The target was an endonuclease/exonuclease/phosphatase domain-containing protein from Oscillatoriales.

Target sequence: MLIYEFYERSLEIQDLIKRLKKESLPVIVAGDFNMSEQSQDYYYLKQVLTDSFRVSGIGFGLTWPAGWRLDFLIPNSTWKLDYPLFRIDYIWYSNHWVSMSVEILKTTGSDHLPLVAELVLIK

Starting binder sequence: QIDPNDPRAIRARVFFVARDPRDPDRPPSVVEDFNRPPPDQRVFMFDANPRPDRPRPRWRMLLIPRPDGPDARDVRYRLPYDAPPDDLTVTYEN

Every structure and every binding outcome described here was inferred by computation, and none was tested at the bench.

Trial 1 made three edits to the starting design: F16A, R19K and R54Y. In this variant, the binder's predicted hold on the target was weaker. Phe16, on the binder's first strand, had lain against the target's Ala30, Gly31, Asp32 and Asp89. Ala16 kept the backbone hydrogen bonds with the target's Leu115 but reached only Ile91 and Leu115 with its side chain. The binder's residues 19 and 54 had made only glancing contacts before, and gained nothing firm. The loss of the large aromatic ring probably mattered, though the three edits were not separated. The starting design remained the best design so far.

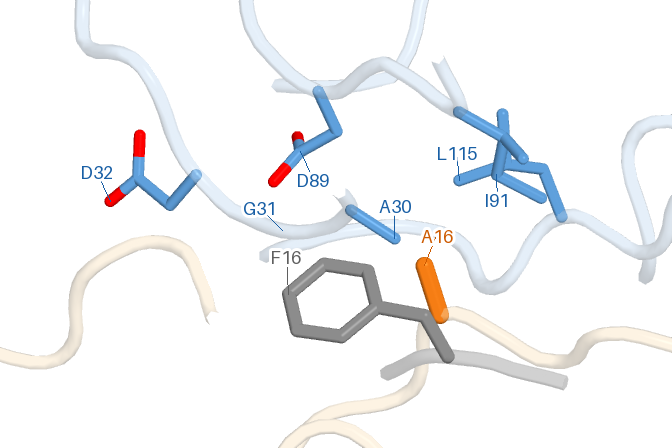
Close-up of F16A, with the old side chain in gray, the new one in orange and the target's Ala30, Gly31, Asp32, Asp89, Ile91 and Leu115 in blue. The close-ups each come from a single predicted structure, whose polar contacts are dashed; the text follows the consensus of the predictions, so the two can differ.

Trial 2 returned to the starting design and made R19E, R66M and Y92D. The effect on binding, judged against the best design so far, was a large predicted reduction. Arg66, in a binder loop, had used its side chain to hydrogen-bond to the backbone of the target's Lys123; Met66 had no steady contact. Glu19 still only grazed Ser110 and Asp111, and residue 92 touched nothing steadily before or after. The whole binder also shifted, and Ile2 lost its backbone pairing with Ile122. Methionine cannot replace arginine's polar bond, which may have contributed, but the edits came as a group. None was kept.

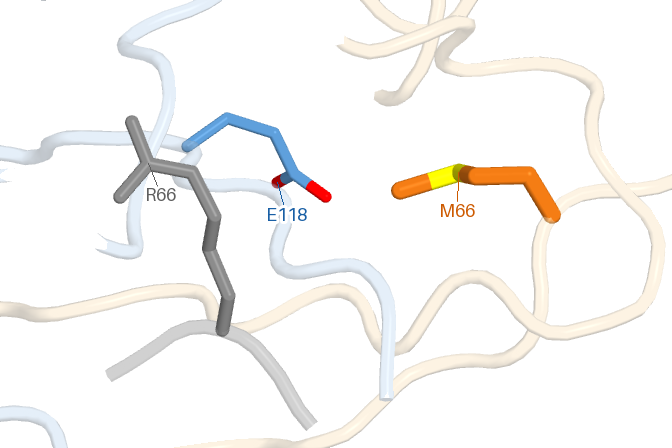
Close-up of R66M, with the old binder laid onto the new pose and the target's Glu118 drawn.

Trial 3 made a single edit to the starting design, F15R. It was expected to leave binding about as it was. Phe15, on the first strand, had rested on the target's Leu105 and Pro114. Arg15 left both and lay along Val116 instead. The long carbon chain of arginine may have made up for the lost ring. The edit was not carried forward at this point.

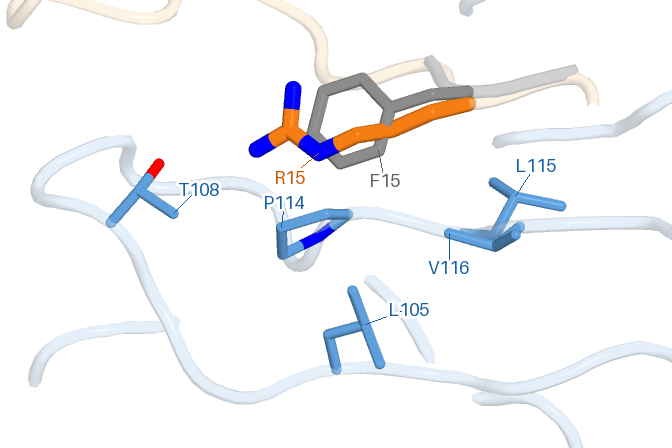
Close-up of F15R, with the target's Leu105, Thr108, Pro114, Leu115 and Val116 drawn.

Trial 4, again from the starting design, combined F15Y, R60L and R66L. Predicted binding with these edits worsened. Tyr15 kept Phe15's contacts with Leu105 and Pro114, and Leu60 kept the backbone hydrogen bonds with Ala30. Leu66 gave up the hydrogen bond to Lys123's backbone and moved against Pro26. Contacts elsewhere thinned too: Met61 left the target's Arg19, and Ile64 left Ile28. The lost polar bond at 66 is one plausible cause, but the trial could not isolate it. The starting design stood.

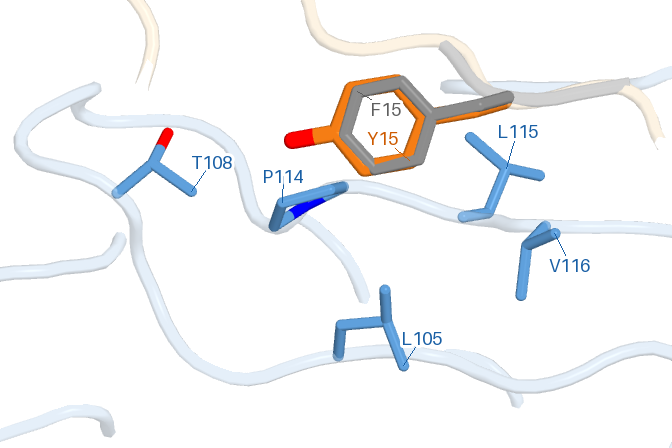
Close-up of F15Y, with the target's Leu105, Thr108, Pro114, Leu115 and Val116 drawn.

Trial 5 put F15R, W59Y and M61E into the starting design. Computed for the three together was tighter binding to the target. Arg15 again lay on Val116. On the fourth strand, Trp59 had covered Glu12, Leu16, Val29, Gly31 and Phe33; Tyr59 settled on Glu12, Asp15 and Leu16, with a backbone hydrogen bond to Glu12. Met61 had sat among Arg19, Leu20, Glu23, Val27 and Val29, whereas Glu61 formed a salt bridge with Arg19. The binder shifted, bringing Pro39 onto Leu121 and Asp40 onto Leu25. Opposite charges at Glu61 and Arg19 probably helped, but W59Y and M61E were never tried apart. All three edits were carried forward, and this became the best design so far.

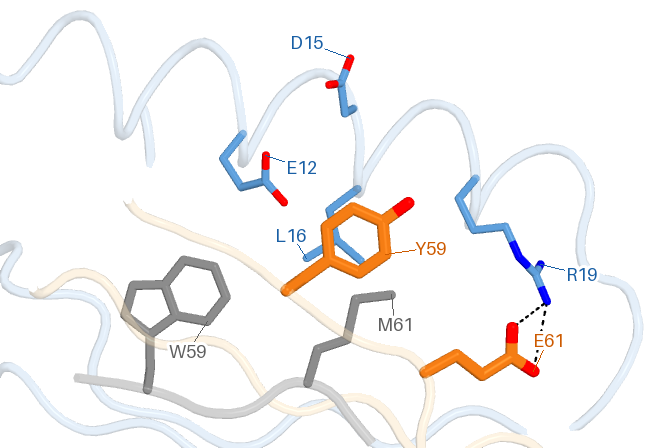
Close-up of W59Y and M61E, with the old binder laid onto the new pose and the target's Glu12, Asp15, Leu16 and Arg19 drawn.

Trial 6 added A72P to that design. The predicted affinity of the variant, set against the best design so far, came out about even. Residue 72 sits in a loop and had no steady target contact as either alanine or proline. With no contact at stake, little change would be expected. The edit was not kept.

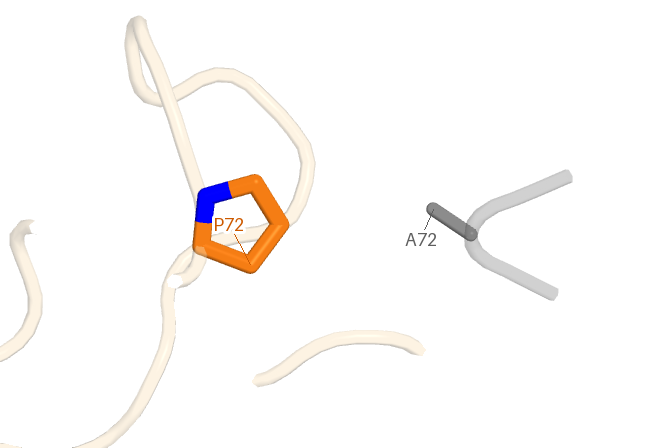
Close-up of A72P, with the old binder laid onto the new pose and no target residue near enough to draw.

Trial 7 made I10M, V17I and P50K in the best design so far. In this variant, the binder's predicted hold on the target was about unchanged. Met10 kept both the backbone pairing and the side-chain contact with Leu121. Ile17 still met Pro114 and added Ser110, while Lys50 only brushed Glu5 and Glu8. These swaps largely preserved the character of the contacts, which fits the result. The trial 5 design remained the best.

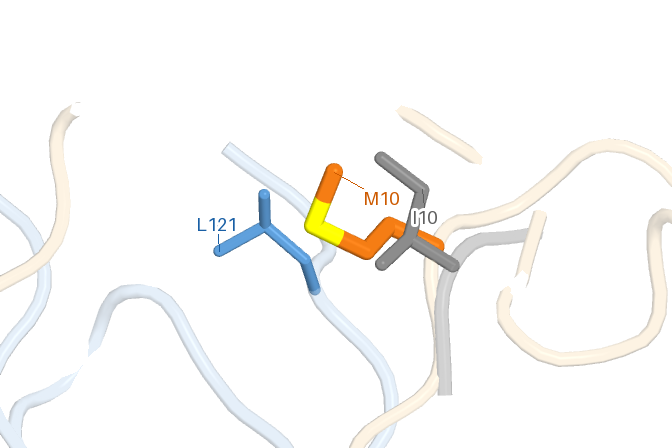
Close-up of I10M, with the target's Leu121 drawn.

Trial 8 made R22A, D40E and N49L in the best design so far. The predicted effect on binding, judged against that design, was close to neutral. Arg22 had only skimmed Asp111, and Ala22 touched nothing steadily. Glu40 stayed on Leu25, as Asp40 had. Asn49 lost its hydrogen bond to Asp32, and Leu49 rested on Asn34 instead. Small gains nearby, such as Tyr59 reaching Arg19, may have offset that loss. Nothing was carried forward.

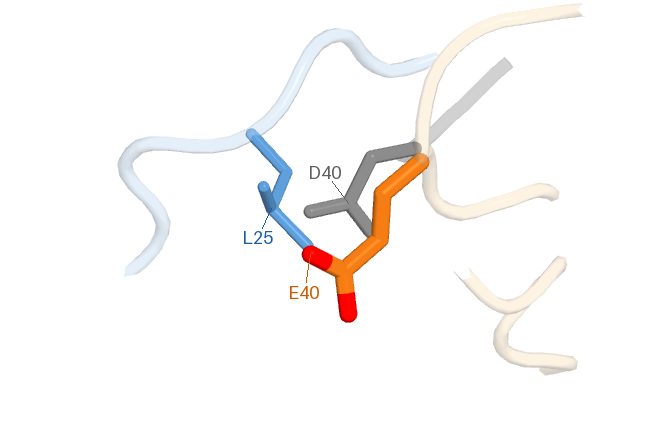
Close-up of D40E, with the target's Leu25 drawn.

Trial 9 tested Y59R alone in the best design so far. It was expected to weaken binding. Tyr59 had touched Glu12, Asp15 and Leu16, with a backbone hydrogen bond to Glu12. Arg59 formed a salt bridge with Asp15 and kept Leu16, but lost both contacts with Glu12; farther away, Pro4 left Ile122. The new charge pair apparently did not repay the loss of the aromatic ring and its neighboring contacts. Tyr59 stayed.

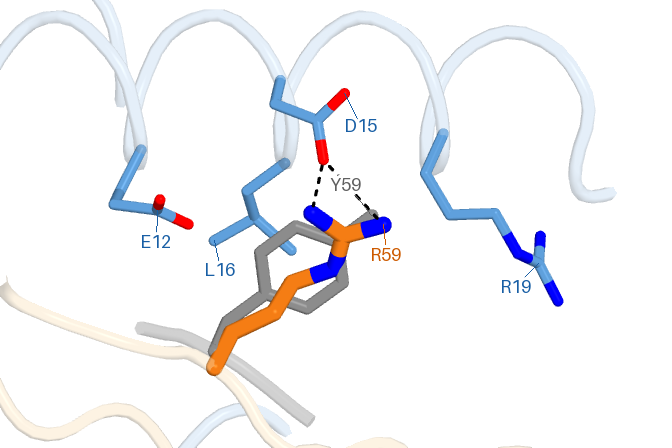
Close-up of Y59R, with the target's Glu12, Asp15, Leu16 and Arg19 drawn.

Trial 10 tested R58K in the best design so far. Predicted binding with this edit roughly held. Arg58, in the loop before the fourth strand, had made a salt bridge with Glu12; Lys58 only grazed it. Both side chains are positively charged, so some attraction to Glu12 may have survived the looser contact. Arg58 was retained.

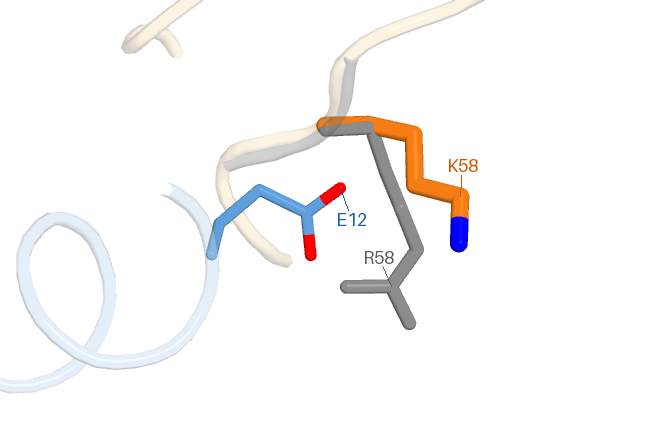
Close-up of R58K, with the target's Glu12 drawn.

Trial 11 placed A12W in the best design so far. Computed for this edit was weaker binding to the target. Both Ala12 and Trp12 lay against the target's Trp97 and kept the backbone hydrogen bonds with Leu119. Elsewhere, Arg13 lost its salt bridge with Glu118, and Arg42 left Leu25. The much larger side chain may have disturbed its surroundings, since its own listed contacts did not change. Ala12 stayed.

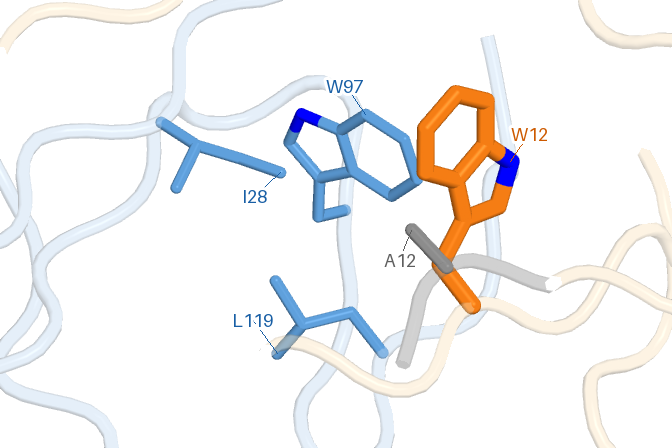
Close-up of A12W, with the target's Ile28, Trp97 and Leu119 drawn.

Trial 12 tested D40E on its own in the best design so far. The predicted affinity of the variant, set against that design, came out about even. Asp40 and Glu40 both rested on Leu25. They carry the same charge and differ by only a short length of chain, which fits the small effect. Asp40 was kept.

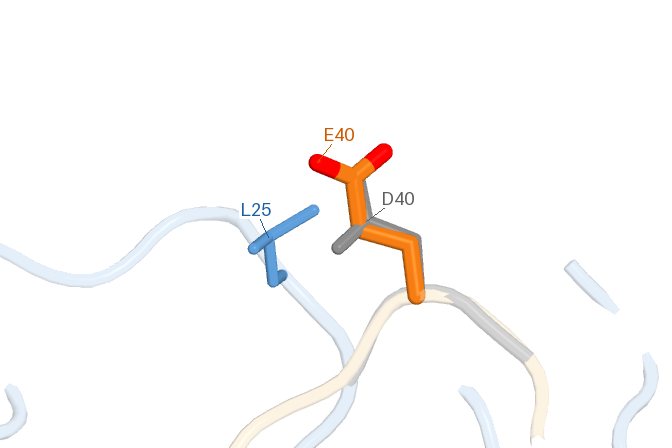
Close-up of D40E alone, with the target's Leu25 drawn.

Trial 13 made A12P, V14L and R42V in the best design so far. In this variant, the binder's predicted hold on the target was far weaker. Before the edits, Ala12 and Val14 paired through their backbones with Leu119 and Ala117, while Arg42 paired with Pro26 and Ile28 and made a salt bridge with Glu23. Afterward, the model could not place the binder reliably, so the new contacts cannot be read. Proline lacks the backbone hydrogen that strand pairing often uses, making A12P a plausible contributor, but not a proven one. All three edits were dropped.

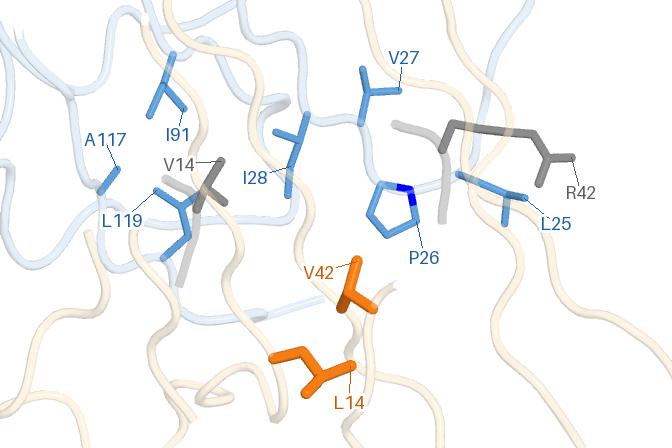
Close-up of R42V and V14L, with the variant laid onto the earlier design's pose and the target's Leu25, Pro26, Val27, Ile28, Ile91, Ala117 and Leu119 drawn.

Trial 14 made P4Q, I10L and R22V in the best design so far. The predicted effect on binding, judged against that design, was roughly neutral. Pro4 had rested on Val98, Met100, Val120 and Ile122, and Gln4 had no steady contact. Leu10 kept Ile10's place on Leu121 and its backbone pairing there. Val22 made only a faint contact with Thr108. The contacts do not explain why losing Pro4's patch cost so little. The edits were left out.

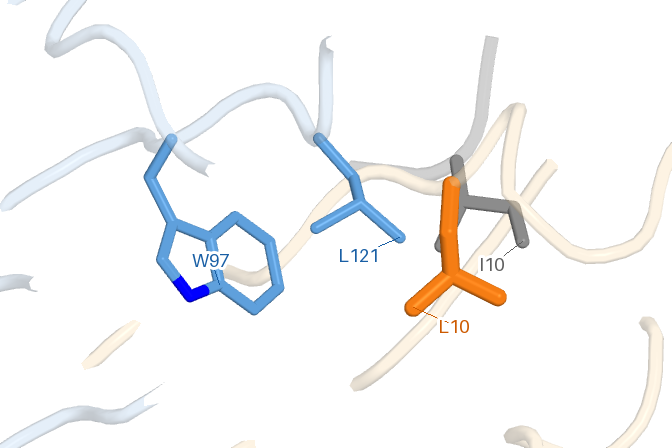
Close-up of I10L, with the target's Trp97 and Leu121 drawn.

Trial 15 made R15E, R42V and F44P in the best design so far. Together they were expected to weaken binding greatly. Glu15 stayed on Val116. Val42 lost Arg42's steady contacts, including the backbone pairing with Pro26 and Ile28. Phe44 had filled a patch formed by Leu16, Arg19, Leu20, Val27 and Val29; Pro44 touched only Ile28 and Val29 and kept backbone pairing with Ala30 alone. The binder also shifted. Losing the aromatic ring at 44 probably hurt, though its share cannot be separated from the rest. The trial 5 design still stood.

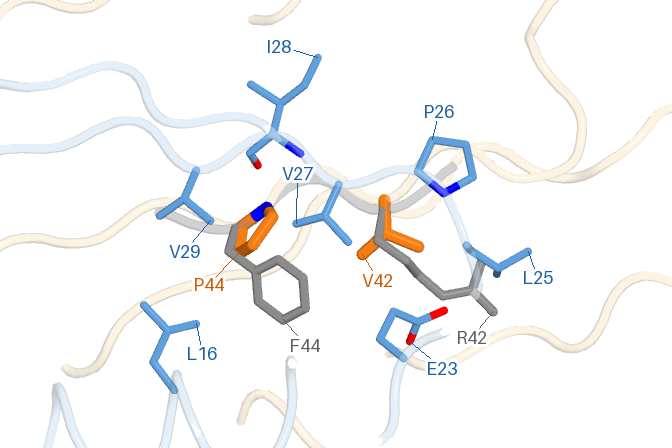
Close-up of F44P and R42V, with the target's Leu16, Glu23, Leu25, Pro26, Val27, Ile28 and Val29 drawn.

Trial 16 tested R42M alone in the best design so far. Predicted binding with this edit improved. On the third strand, Arg42 had made a salt bridge with Glu23 but also sat close to the target's Arg19, which has the same charge. Met42 gave up the salt bridge, kept its place against Glu23 and Leu25, and preserved the backbone pairing with Pro26 and Ile28. Removing the repulsion from Arg19 may have outweighed the lost attraction. The edit was carried forward.

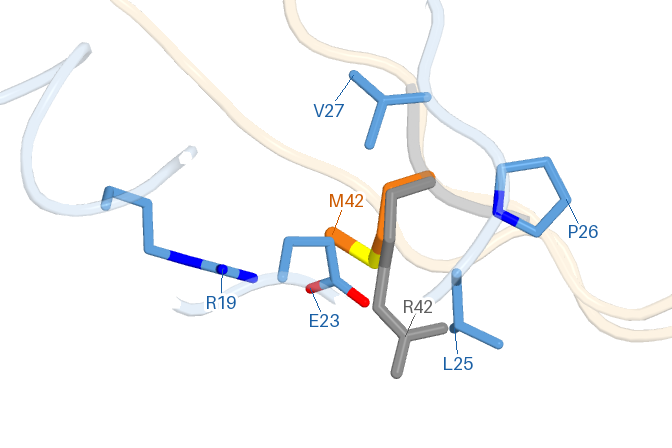
Close-up of R42M, with the target's Arg19, Glu23, Leu25, Pro26 and Val27 drawn.

The overall best was therefore the trial 16 design, carrying F15R, R42M, W59Y and M61E. Its binding was predicted to be far stronger than that of the starting design.

Final binder sequence: QIDPNDPRAIRARVRFVARDPRDPDRPPSVVEDFNRPPPDQMVFMFDANPRPDRPRPRYRELLIPRPDGPDARDVRYRLPYDAPPDDLTVTYEN

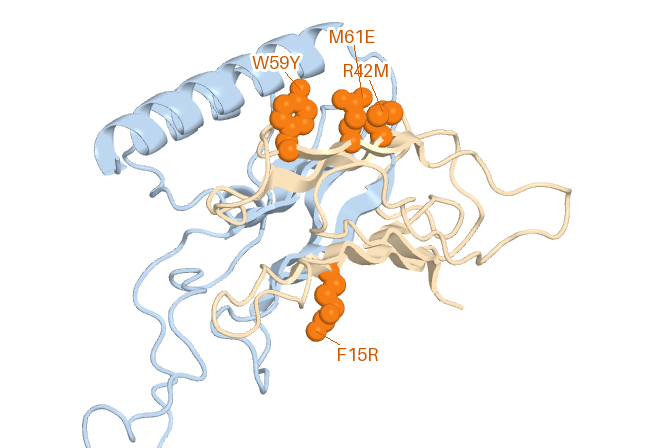
The whole final complex, with the target in pale blue, the binder in pale orange and the side chains that differ from the start as orange spheres.

For this target, the predictions favor a binder that pairs strands along two stretches: binder residues 12 to 16 with the target's Leu115 to Leu119, and residues 42 to 46 with Pro26 to Asp32. Position 12 should stay small: tryptophan alone was predicted to weaken binding, and proline appeared in a group that fared far worse. Large aromatic side chains look valuable at 16 and 44, although their replacements were tested only alongside other edits. At 42, methionine is favored over arginine; valine appeared only in two much weaker groups, so its own effect is unresolved.

Near the target's helices, tyrosine is favored over arginine at 59, and glutamate at 61 suits the positive Arg19, though its gain was shared with other edits. Position 15 tolerates phenylalanine or arginine, 58 accepts either arginine or lysine, and 40 accepts either aspartate or glutamate. A greasy side chain at 10 keeps contact with Leu121. The things to avoid are bulk at 12, positive charge beside Arg19, and edits that risk the strand pairing. Replacing Arg66 with a greasy residue also calls for caution, since both attempts fell in weaker groups, but neither isolated its effect.